Refining an antibody against the ribonuclease VapC

The starting design was a 226-residue antibody Fv, with both its heavy and light variable domains set against the bacterial ribonuclease VapC. All the structures and binding effects described here were predicted by computer, and none was measured.

Target sequence: MAVLIDTSILIAYERGQLDIATHVVGREAEGFSLSVISASELLHGVQRAADAAIQARRLAFVEAILARFPVLEIDLEVTRTHAILWSNLAQRGEMIGVHDSWIAATCIAHGLTLVTANIREFDRVPGLQLENWSRP

Starting design: VH: QVQLQQPGAEVVKPGASVRLSCKASGYTFTTYDLNWVKQRPGQGLEWIGNILTLYGLTNHNEKFKSKATLTADTSSSTAYMQLSSLTSDDSAVYYCARDRPSQRAMAYWGQGTTLTVSS VL: DVQMTQSPASLSVSVGETVTITCRASENIYDNLAWYQQKQGKSPQLLVYAASKLAAGVPSRFSGSGSGTQYSLKINSLQSEDFGSYYCQHYGTRTLTFGSGTKLEIK

Folding the sequences together gives this model.
């Protein structure tokens, strides 16, 4: 397991702005995963849909994603890493979003590279390797 | 300015252990990872491993996982690599190197420690 | 693990010539590639990161390019201080891998 895909990438994929398959071909042995935090964010997006047709479409997409990729849970090892990370960012006055801090801690604890569209937020996180699948 | 200070040379006997040091200055020690790199005479660069200094977590080249132990002392801003069961194959220059933000490219290098394993 | 194939192993060239050194990865590395210069008896120095971004203080005659599995370092109008060894390095996974190196010698 080498890569963790952030919610921002999955949203871009849903919108047709990115094709995940083009980035996975040739890297199948590395492995790709999601954080349980990203799963939660996607499922919340289903619940916030403006009408039933939109909700059904989002649910179908989200369930397909959750079936396709392993979802990494937050265990004690991730939790210990998060406590250190959070305290460091707080002491520097450089806080990031709560959800993003858990995604970062998951990557750091498991030695994963984070793929995200939100480079600026994650760039200040010590020990985090980023990969940008950005498109023009 | 960013500096990584390493002893110039170490001479040790076969079968012994040695602990190499890398003292960092000019930046906040816990913000960046530190890497260790081996270079035998006339040969290329080999990555040994790194330490994520904030967390104390380590990653190793599998070749060196049983040979090298990586640690850090945040109070002294010093990283250490202990090499065990030394043989003549361990005679090399050993560099420490600091990464860039969000990239594991090695932007700053120590001067290297020349380790000689000799009877 | 990602395997890096660097070529050529050595070059003998004159000042003023243009040089290209290549690295091929065993899989797509998403521009997670660095280039280093090492002069004899000295520590390596970072030239390029993210495949194409010049490190601070590196002369513009150096350029990195490529994508996917194929990457290159180009040195335009070679100068006497450019002789030495050059290494590519992949850094996109938990472990890091150097290429075997290219020795650039004066003709």
């Amino acid at each position: 397991m080498a890569v963790l895909i952030d919610t921002s990438i999955l949203i871009a994929y849903e919108r047709g702005q990115l094709d995940i398959a083009t980035h996975v071909v040739g890297r199948e042995a590395e492995g790709f995963s999601l954080s349980v935090i990203s799963a939660s964010e996607l499922l919340h997006g289903v619940q916030r849909a403006a009408d039933a047709a939109i909700q059904a479409r989002r649910l179908a997409f989200v369930e397909a994603i959750l079936a396709r990729f392993p979802v990494l849970e937050i265990d004690l090892e991730v939790t210990r890493t998060h406590a250190i990370l959070w305290s460091n960012l707080a002491q520097r006055g450089e806080m990031i979003g709560v959800h993003d801090s858990w995604i970062a801690a998951t990557c750091i604890a498991h030695g994963l590279t984070l793929v995200t569209a939100n480079i600026r937020e994650f760039d200040r996180v010590p020990g985090l390797q980023l990969e940008n699948w950005s498109r023009p | 300015q960013v500096q990584l200070q390493q002893p110039g040379a170490e001479v040790v006997k076969p079968g012994a252990s040695v602990r190499l040091s890398c003292k960092a200055s000019g930046y906040t020690f816990t913000t960046y990872d530190l890497n260790w790199v081996k270079q035998r005479p006339g040969q290329g660069l080999e990555w040994i491993g790194n330490i994520l200094t904030l967390y104390g977590l380590t990653n190793h080249n599998e070749k060196f996982k049983s040979k090298a132990t990586l640690t850090a002392d945040t109070s002294s801003s010093t990283a250490y690599m202990q090499l065990s069961s030394l043989t003549s194959d361990d005679s090399a220059v050993y560099y420490c190197a600091r990464d860039r933000p969000s990239q594991r490219a090695m932007a700053y290098w120590g001067q290297g420690t020349t380790l000689t394993v000799s009877s | 693990d990602v395997q890096m194939t660097q070529s050529p192993a050595s070059l003998s060239v004159s000042v003023g010539e243009t040089v290209t050194i290549t690295c091929r990865a065993s899989e797509n590395i998403y521009d997670n590639l660095a280039w280093y210069q090492q002069k004899q008896g000295k520590s390596p120095q970072l030239l390029v990161y993210a495949a194409s971004k010049l490190a601070a203080g590196v002369p513009s005659r150096f350029s990195g390019s490529g994508s996917g599995t194929q990457y290159s370092l180009k040195i335009n109008s070679l100068q006497s201080e450019d002789f030495g060894s050059y290494y590519c390095q992949h850094y996109g996974t938990r472990t890091l891998t150097f290429g075997s190196g290219t020795k650039l010698e004066i003709k």

Numbering runs sequentially along each chain. Antibody residues are marked heavy or light, and all others belong to the target.

In CDR-H2, heavy L54 and Y55 lay on a largely hydrophobic target patch around I84 and P126. CDR-H3 ran beside the target loop carrying Q129 and L130. On the light side, CDR-L1 reached H23 and R27, while CDR-L3 hydrogen-bonded to H110 and T113.

1. The first round tried heavy Y55→F / light N32→Y / light T93→I. Heavy Y55 had nestled among T81, I84, L85, I108 and P126, hydrogen-bonding to the P126 backbone. Light N32 had bonded to Q129, and light T93 had no steady partner. The trio was predicted to destabilize the complex severely, so the starting design stayed. No reliable pose emerged. Phenylalanine lacks tyrosine's hydroxyl, which may have mattered, but the light mutations could also have been responsible.

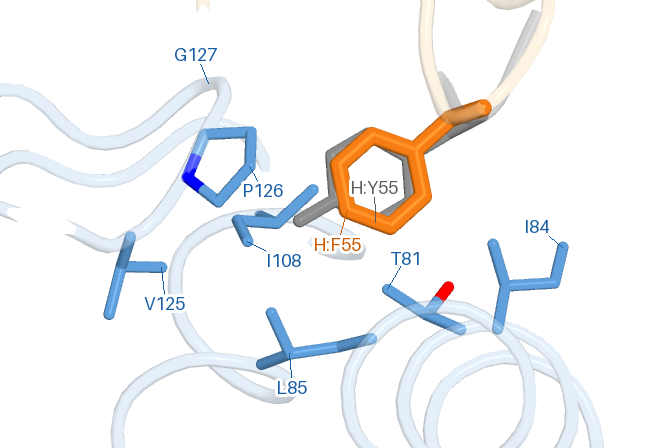
Heavy Y55→F, with the old side chain in gray, the new in orange, and target residues including I84, I108 and P126 in blue. In every panel, a dashed line is a polar contact in that particular model; the text follows the consensus of the predictions, so the two can differ.

2. Light G92→F replaced a glycine whose backbone had hydrogen-bonded to T113. This mutation was expected to enhance affinity and gave the best design so far. The new ring rested against A2 and V3, while light R94 gained contact with G111 and light Y30 lost its packing against R27. Covering nonpolar surface beyond glycine's reach probably supplied the benefit.

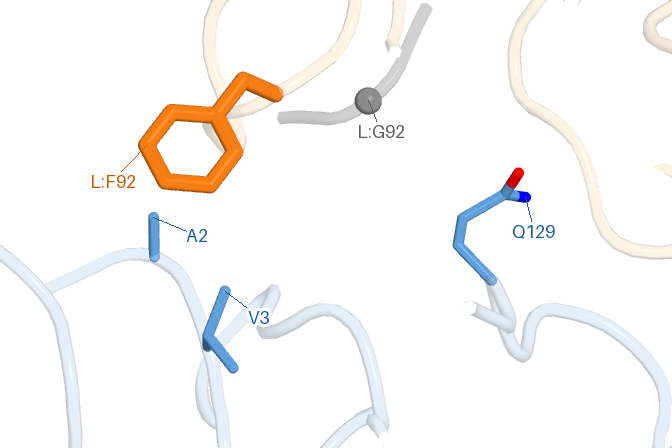
Light G92→F beside target A2, V3 and Q129.

3. Next came heavy Y55→S / light E27→R / light N32→Q. Heavy Y55 still occupied its patch, light E27 had no steady contact, and light N32 now bonded to E131. Binding was predicted to diminish sharply, and the set was dropped. The antibody could not be placed with confidence. Serine seemed too small to cover the tyrosine's patch, though its effect was not isolated.

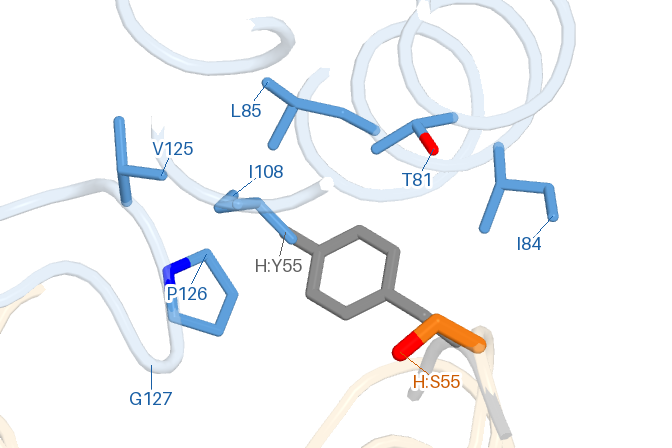
Heavy Y55→S with target T81, I84, L85, I108 and P126.

4. This round combined heavy Q103→T / light Y30→N / light T93→M. Heavy Q103 had bonded to the L130 backbone, and light T93 had grazed A2. Light Y30 had leaned on H23 and F32, bonding to R27 and the H23 backbone. The combination was predicted to be harmful and was discarded. Heavy T103 had no steady contact, light M93 met A2, and light N30 lay against R27 and E131, bonding to the latter. These contacts may not have repaid the lost aromatic packing and hydrogen bonds.

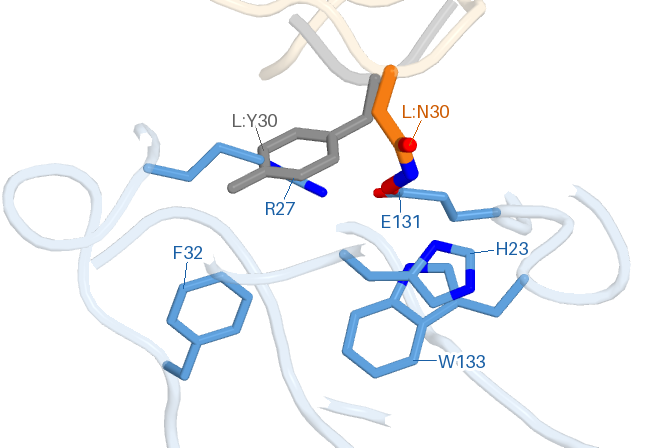
Light Y30→N among target H23, R27, F32 and E131.

5. Heavy L57→I / heavy S102→H changed a leucine that rested on I108 and a serine that lay against L130, backbone bonded to backbone. The pair was predicted to boost binding and was carried forward. Both positions kept those contacts, and heavy H102 added packing on D123, plus hydrogen bonds to its side chain and to the D123 and L128 backbones. Histidine's polar ring was the likelier contributor, although neither mutation was made alone.

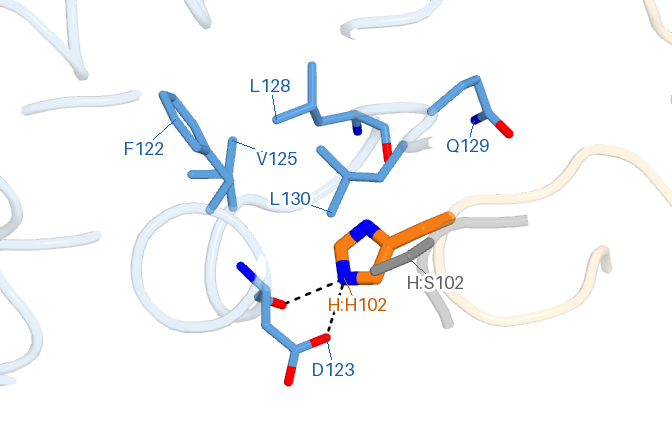
Heavy S102→H near target D123, L128 and L130.

6. Heavy H102→L then replaced that histidine, the partner of D123, L128 and L130. The swap was expected to reduce affinity, so histidine stayed. Leucine still touched D123 and L130 but made none of the hydrogen bonds, and nearby contacts with Q129 and E131 rearranged. This suggested that the site needed polar groups as well as bulk.

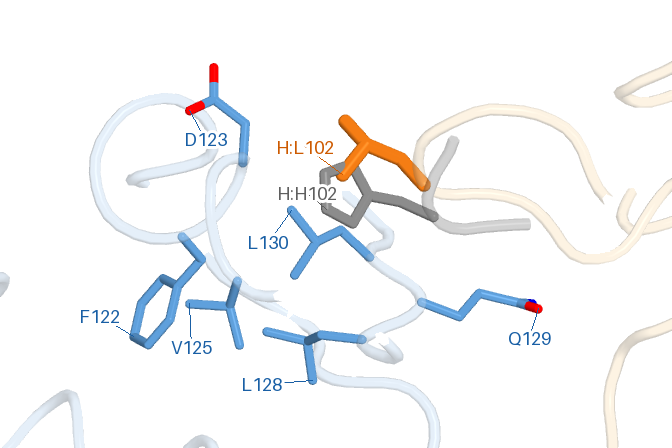
Heavy H102→L near target D123, L128 and L130.

7. Heavy L52→Y / heavy Y55→F / light Y30→L followed. Heavy L52 had brushed I108 and G127, heavy Y55 had held its patch and P126 bond, and light Y30 had rested on H23 and F32. Predicted to be very harmful, the set was left behind. With no trustworthy pose to inspect, the missing heavy Y55 hydroxyl, shared with round 1, was a suspect rather than a proven cause.

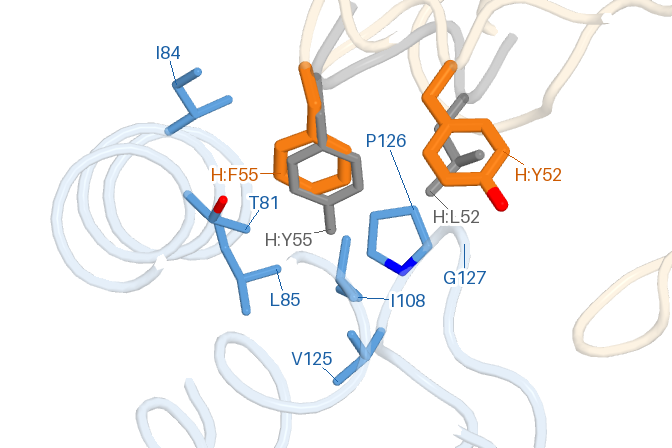
Heavy Y55→F / heavy L52→Y with target I84, I108, P126 and G127.

8. In heavy T31→D / heavy P101→K / light Y30→M, the threonine had skimmed P126 and G127, the proline had no steady partner, and the tyrosine had touched H23 and F32. Together they were predicted to stabilize the complex, giving a new best design so far. Heavy D31 formed a salt bridge with R92, heavy K101 bonded to the D123 backbone, and light M30 settled against F32 and W133. Light N28 also met R27. Charge pairing and flexible nonpolar packing plausibly outweighed contacts lost elsewhere with I108, E131 and V3, but the credit could not be divided.

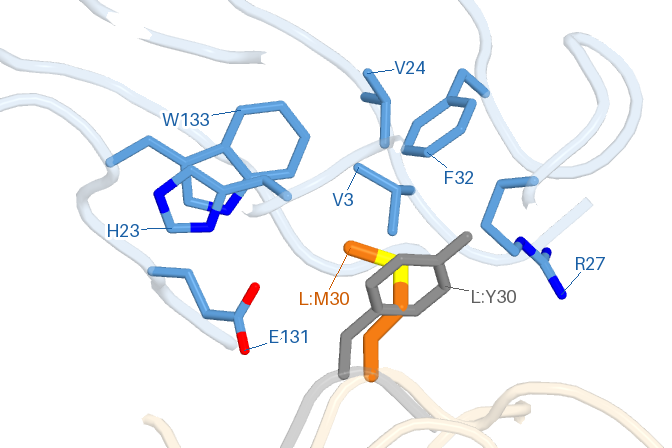
Light Y30→M among target H23, R27, F32 and W133.

9. Heavy D99→T altered a residue at the very edge of Q129. It was predicted to be harmless but offered no clear gain and was not kept. Threonine made no steady contact, consistent with a peripheral position, and new light-chain contacts with E131 and G111 brought no evident benefit.

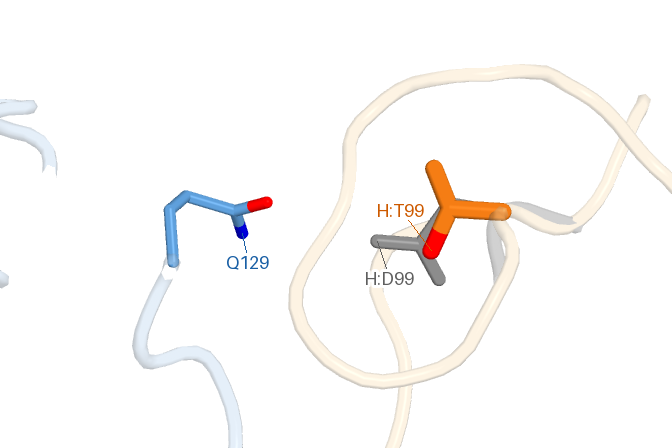
Heavy D99→T with target Q129.

10. Heavy T53→I changed a CDR-H2 residue with no lasting target contact. Affinity was expected to stay about level, and the best design so far stood. Isoleucine found no partner either, which probably explained the indifference.

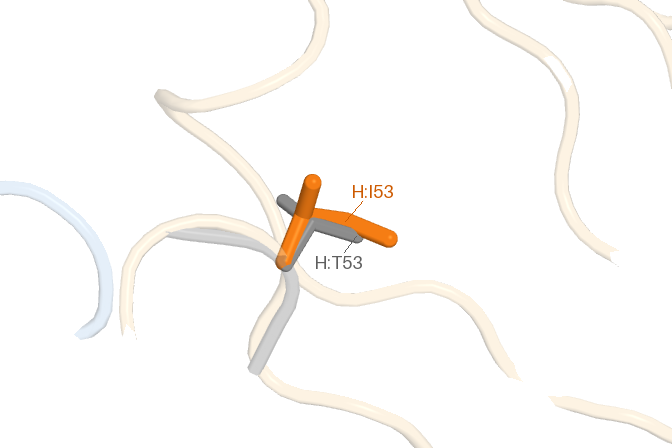
Heavy T53→I, with no target residue near enough to show.

11. This round made heavy D31→N / heavy D99→Q / heavy R104→T. Heavy D31 had paired with R92, heavy D99 had grazed Q129, and heavy R104 had held Q129 through packing and its own backbone. The mutations were predicted to diminish binding and were dropped. The Q129 contacts survived, but heavy N31 merely brushed P126 and G127. Losing the salt bridge to a neutral amide was the most plausible cost, though it was not tested alone.

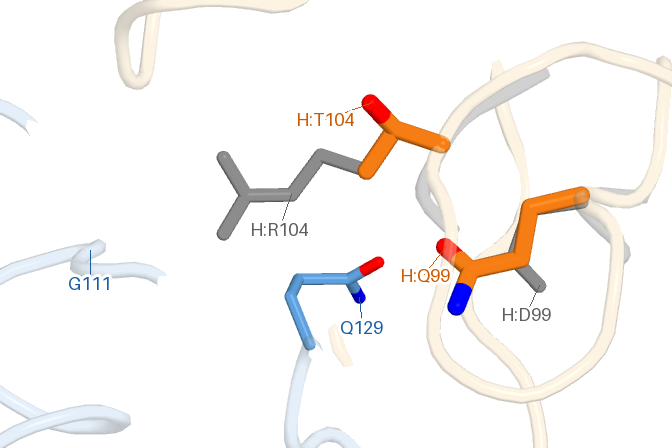
Heavy R104→T / heavy D99→Q with target G111 and Q129.

12. Heavy L54→P / light N32→T / light F92→L came next. Heavy L54 had lain against I84, N88 and P126, light N32 had skimmed E131, and light F92 had rested on A2. The set was expected to reduce affinity greatly and was rejected. Both light positions kept similar contacts, whereas heavy P54 scarcely reached I84 and P126, and heavy K101 sat near the like-charged R92. Proline may have both removed packing and distorted the loop.

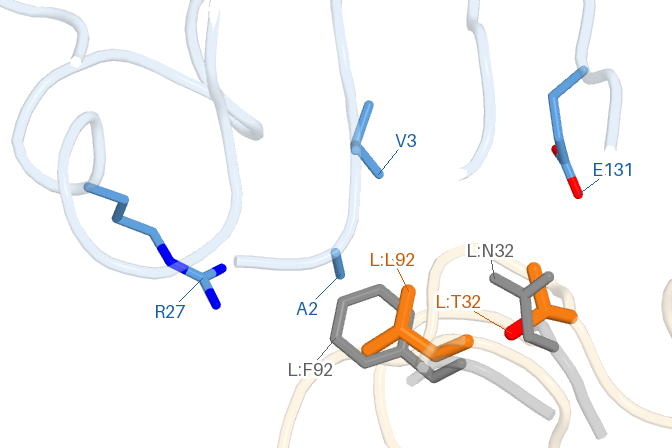
Light F92→L / light N32→T with target A2, V3, R27 and E131.

13. Heavy Y55→L / light R94→T replaced the tyrosine bonded to P126 and an arginine that had touched H110 and bonded to its backbone. The pair was predicted to destabilize the complex heavily and was not adopted. No dependable pose remained. A plain hydrophobic side chain may have been insufficient at heavy 55, although losing the arginine could also have hurt.

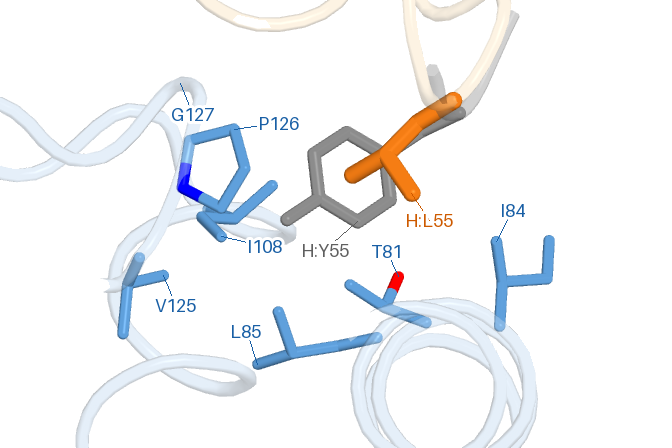
Heavy Y55→L with target I84, L85, I108 and P126.

14. Light T95→I changed a CDR-L3 residue without a steady target partner. Predicted binding was essentially unchanged, so threonine stayed. Isoleucine also remained out of contact, and heavy-chain gains at I108, D123 and G111 did not translate into an advantage.

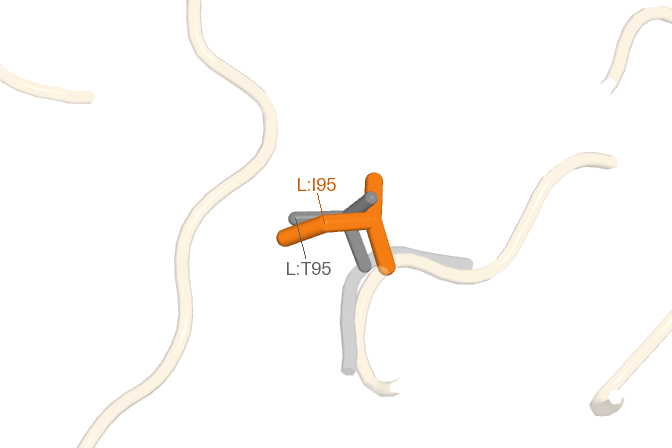
Light T95→I, with no target residue within drawing range.

15. Heavy D33→Y / heavy L54→R changed an aspartate that grazed G127 and Q129 and the leucine on I84, N88 and P126. The pair was predicted to be strongly harmful and was discarded. Heavy Y33 remained marginal. Heavy R54 kept I84 and N88 but lost P126 and brought positive charge near R92, while heavy Y55 lost both its packing and its bond with P126. Repulsion and a disturbed neighbor were the likely reasons.

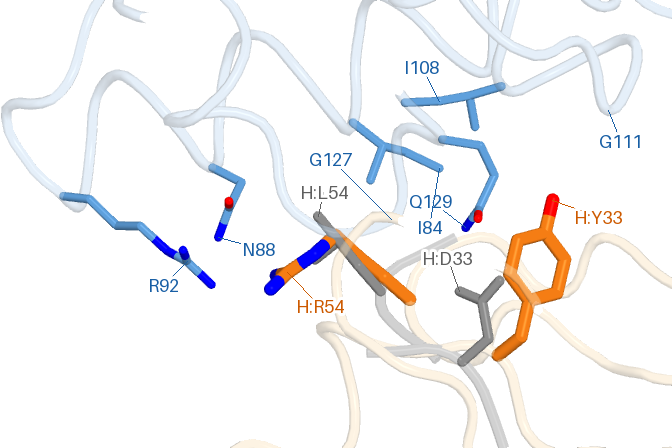
Heavy L54→R / heavy D33→Y with target I84, N88, R92, G127 and Q129.

The overall best was the design from round 8, carrying heavy T31→D / heavy L57→I / heavy P101→K / heavy S102→H / light Y30→M / light G92→F. It was predicted to bind far better than the start, with a confidently modelled interface.

Final design: VH: QVQLQQPGAEVVKPGASVRLSCKASGYTFTDYDLNWVKQRPGQGLEWIGNILTLYGITNHNEKFKSKATLTADTSSSTAYMQLSSLTSDDSAVYYCARDRKHQRAMAYWGQGTTLTVSS VL: DVQMTQSPASLSVSVGETVTITCRASENIMDNLAWYQQKQGKSPQLLVYAASKLAAGVPSRFSGSGSGTQYSLKINSLQSEDFGSYYCQHYFTRTLTFGSGTKLEIK

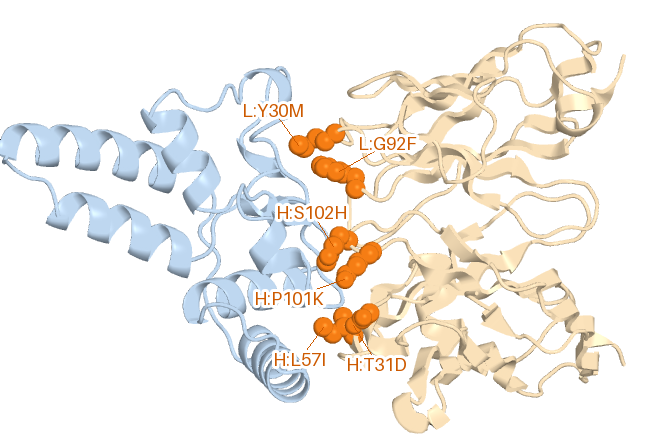
The final complex, with the target pale blue, the antibody pale orange, and side chains changed from the start as orange spheres.

For this target, the predictions favored leucine at heavy 54 and tyrosine at heavy 55, covering the patch around I84 and bonding to the P126 backbone. Every round that altered either fared much worse, though always alongside other mutations. The clearest single-position evidence supported hydrogen-bonding histidine over leucine at heavy 102, beside D123 and L130, and phenylalanine over glycine at light 92, against A2. An acid at heavy 31 facing R92, lysine at heavy 101, and methionine at light 30 against F32 and W133 were favored as a group. The CDR-H3 backbone on Q129 and light R94 on H110 rounded out the main contacts. The predictions argued against proline or positive charge at heavy 54, replacing the heavy 55 tyrosine, and giving up polar contacts with D123 or R92, while the single mutations at heavy 53, heavy 99 and light 95 made little difference.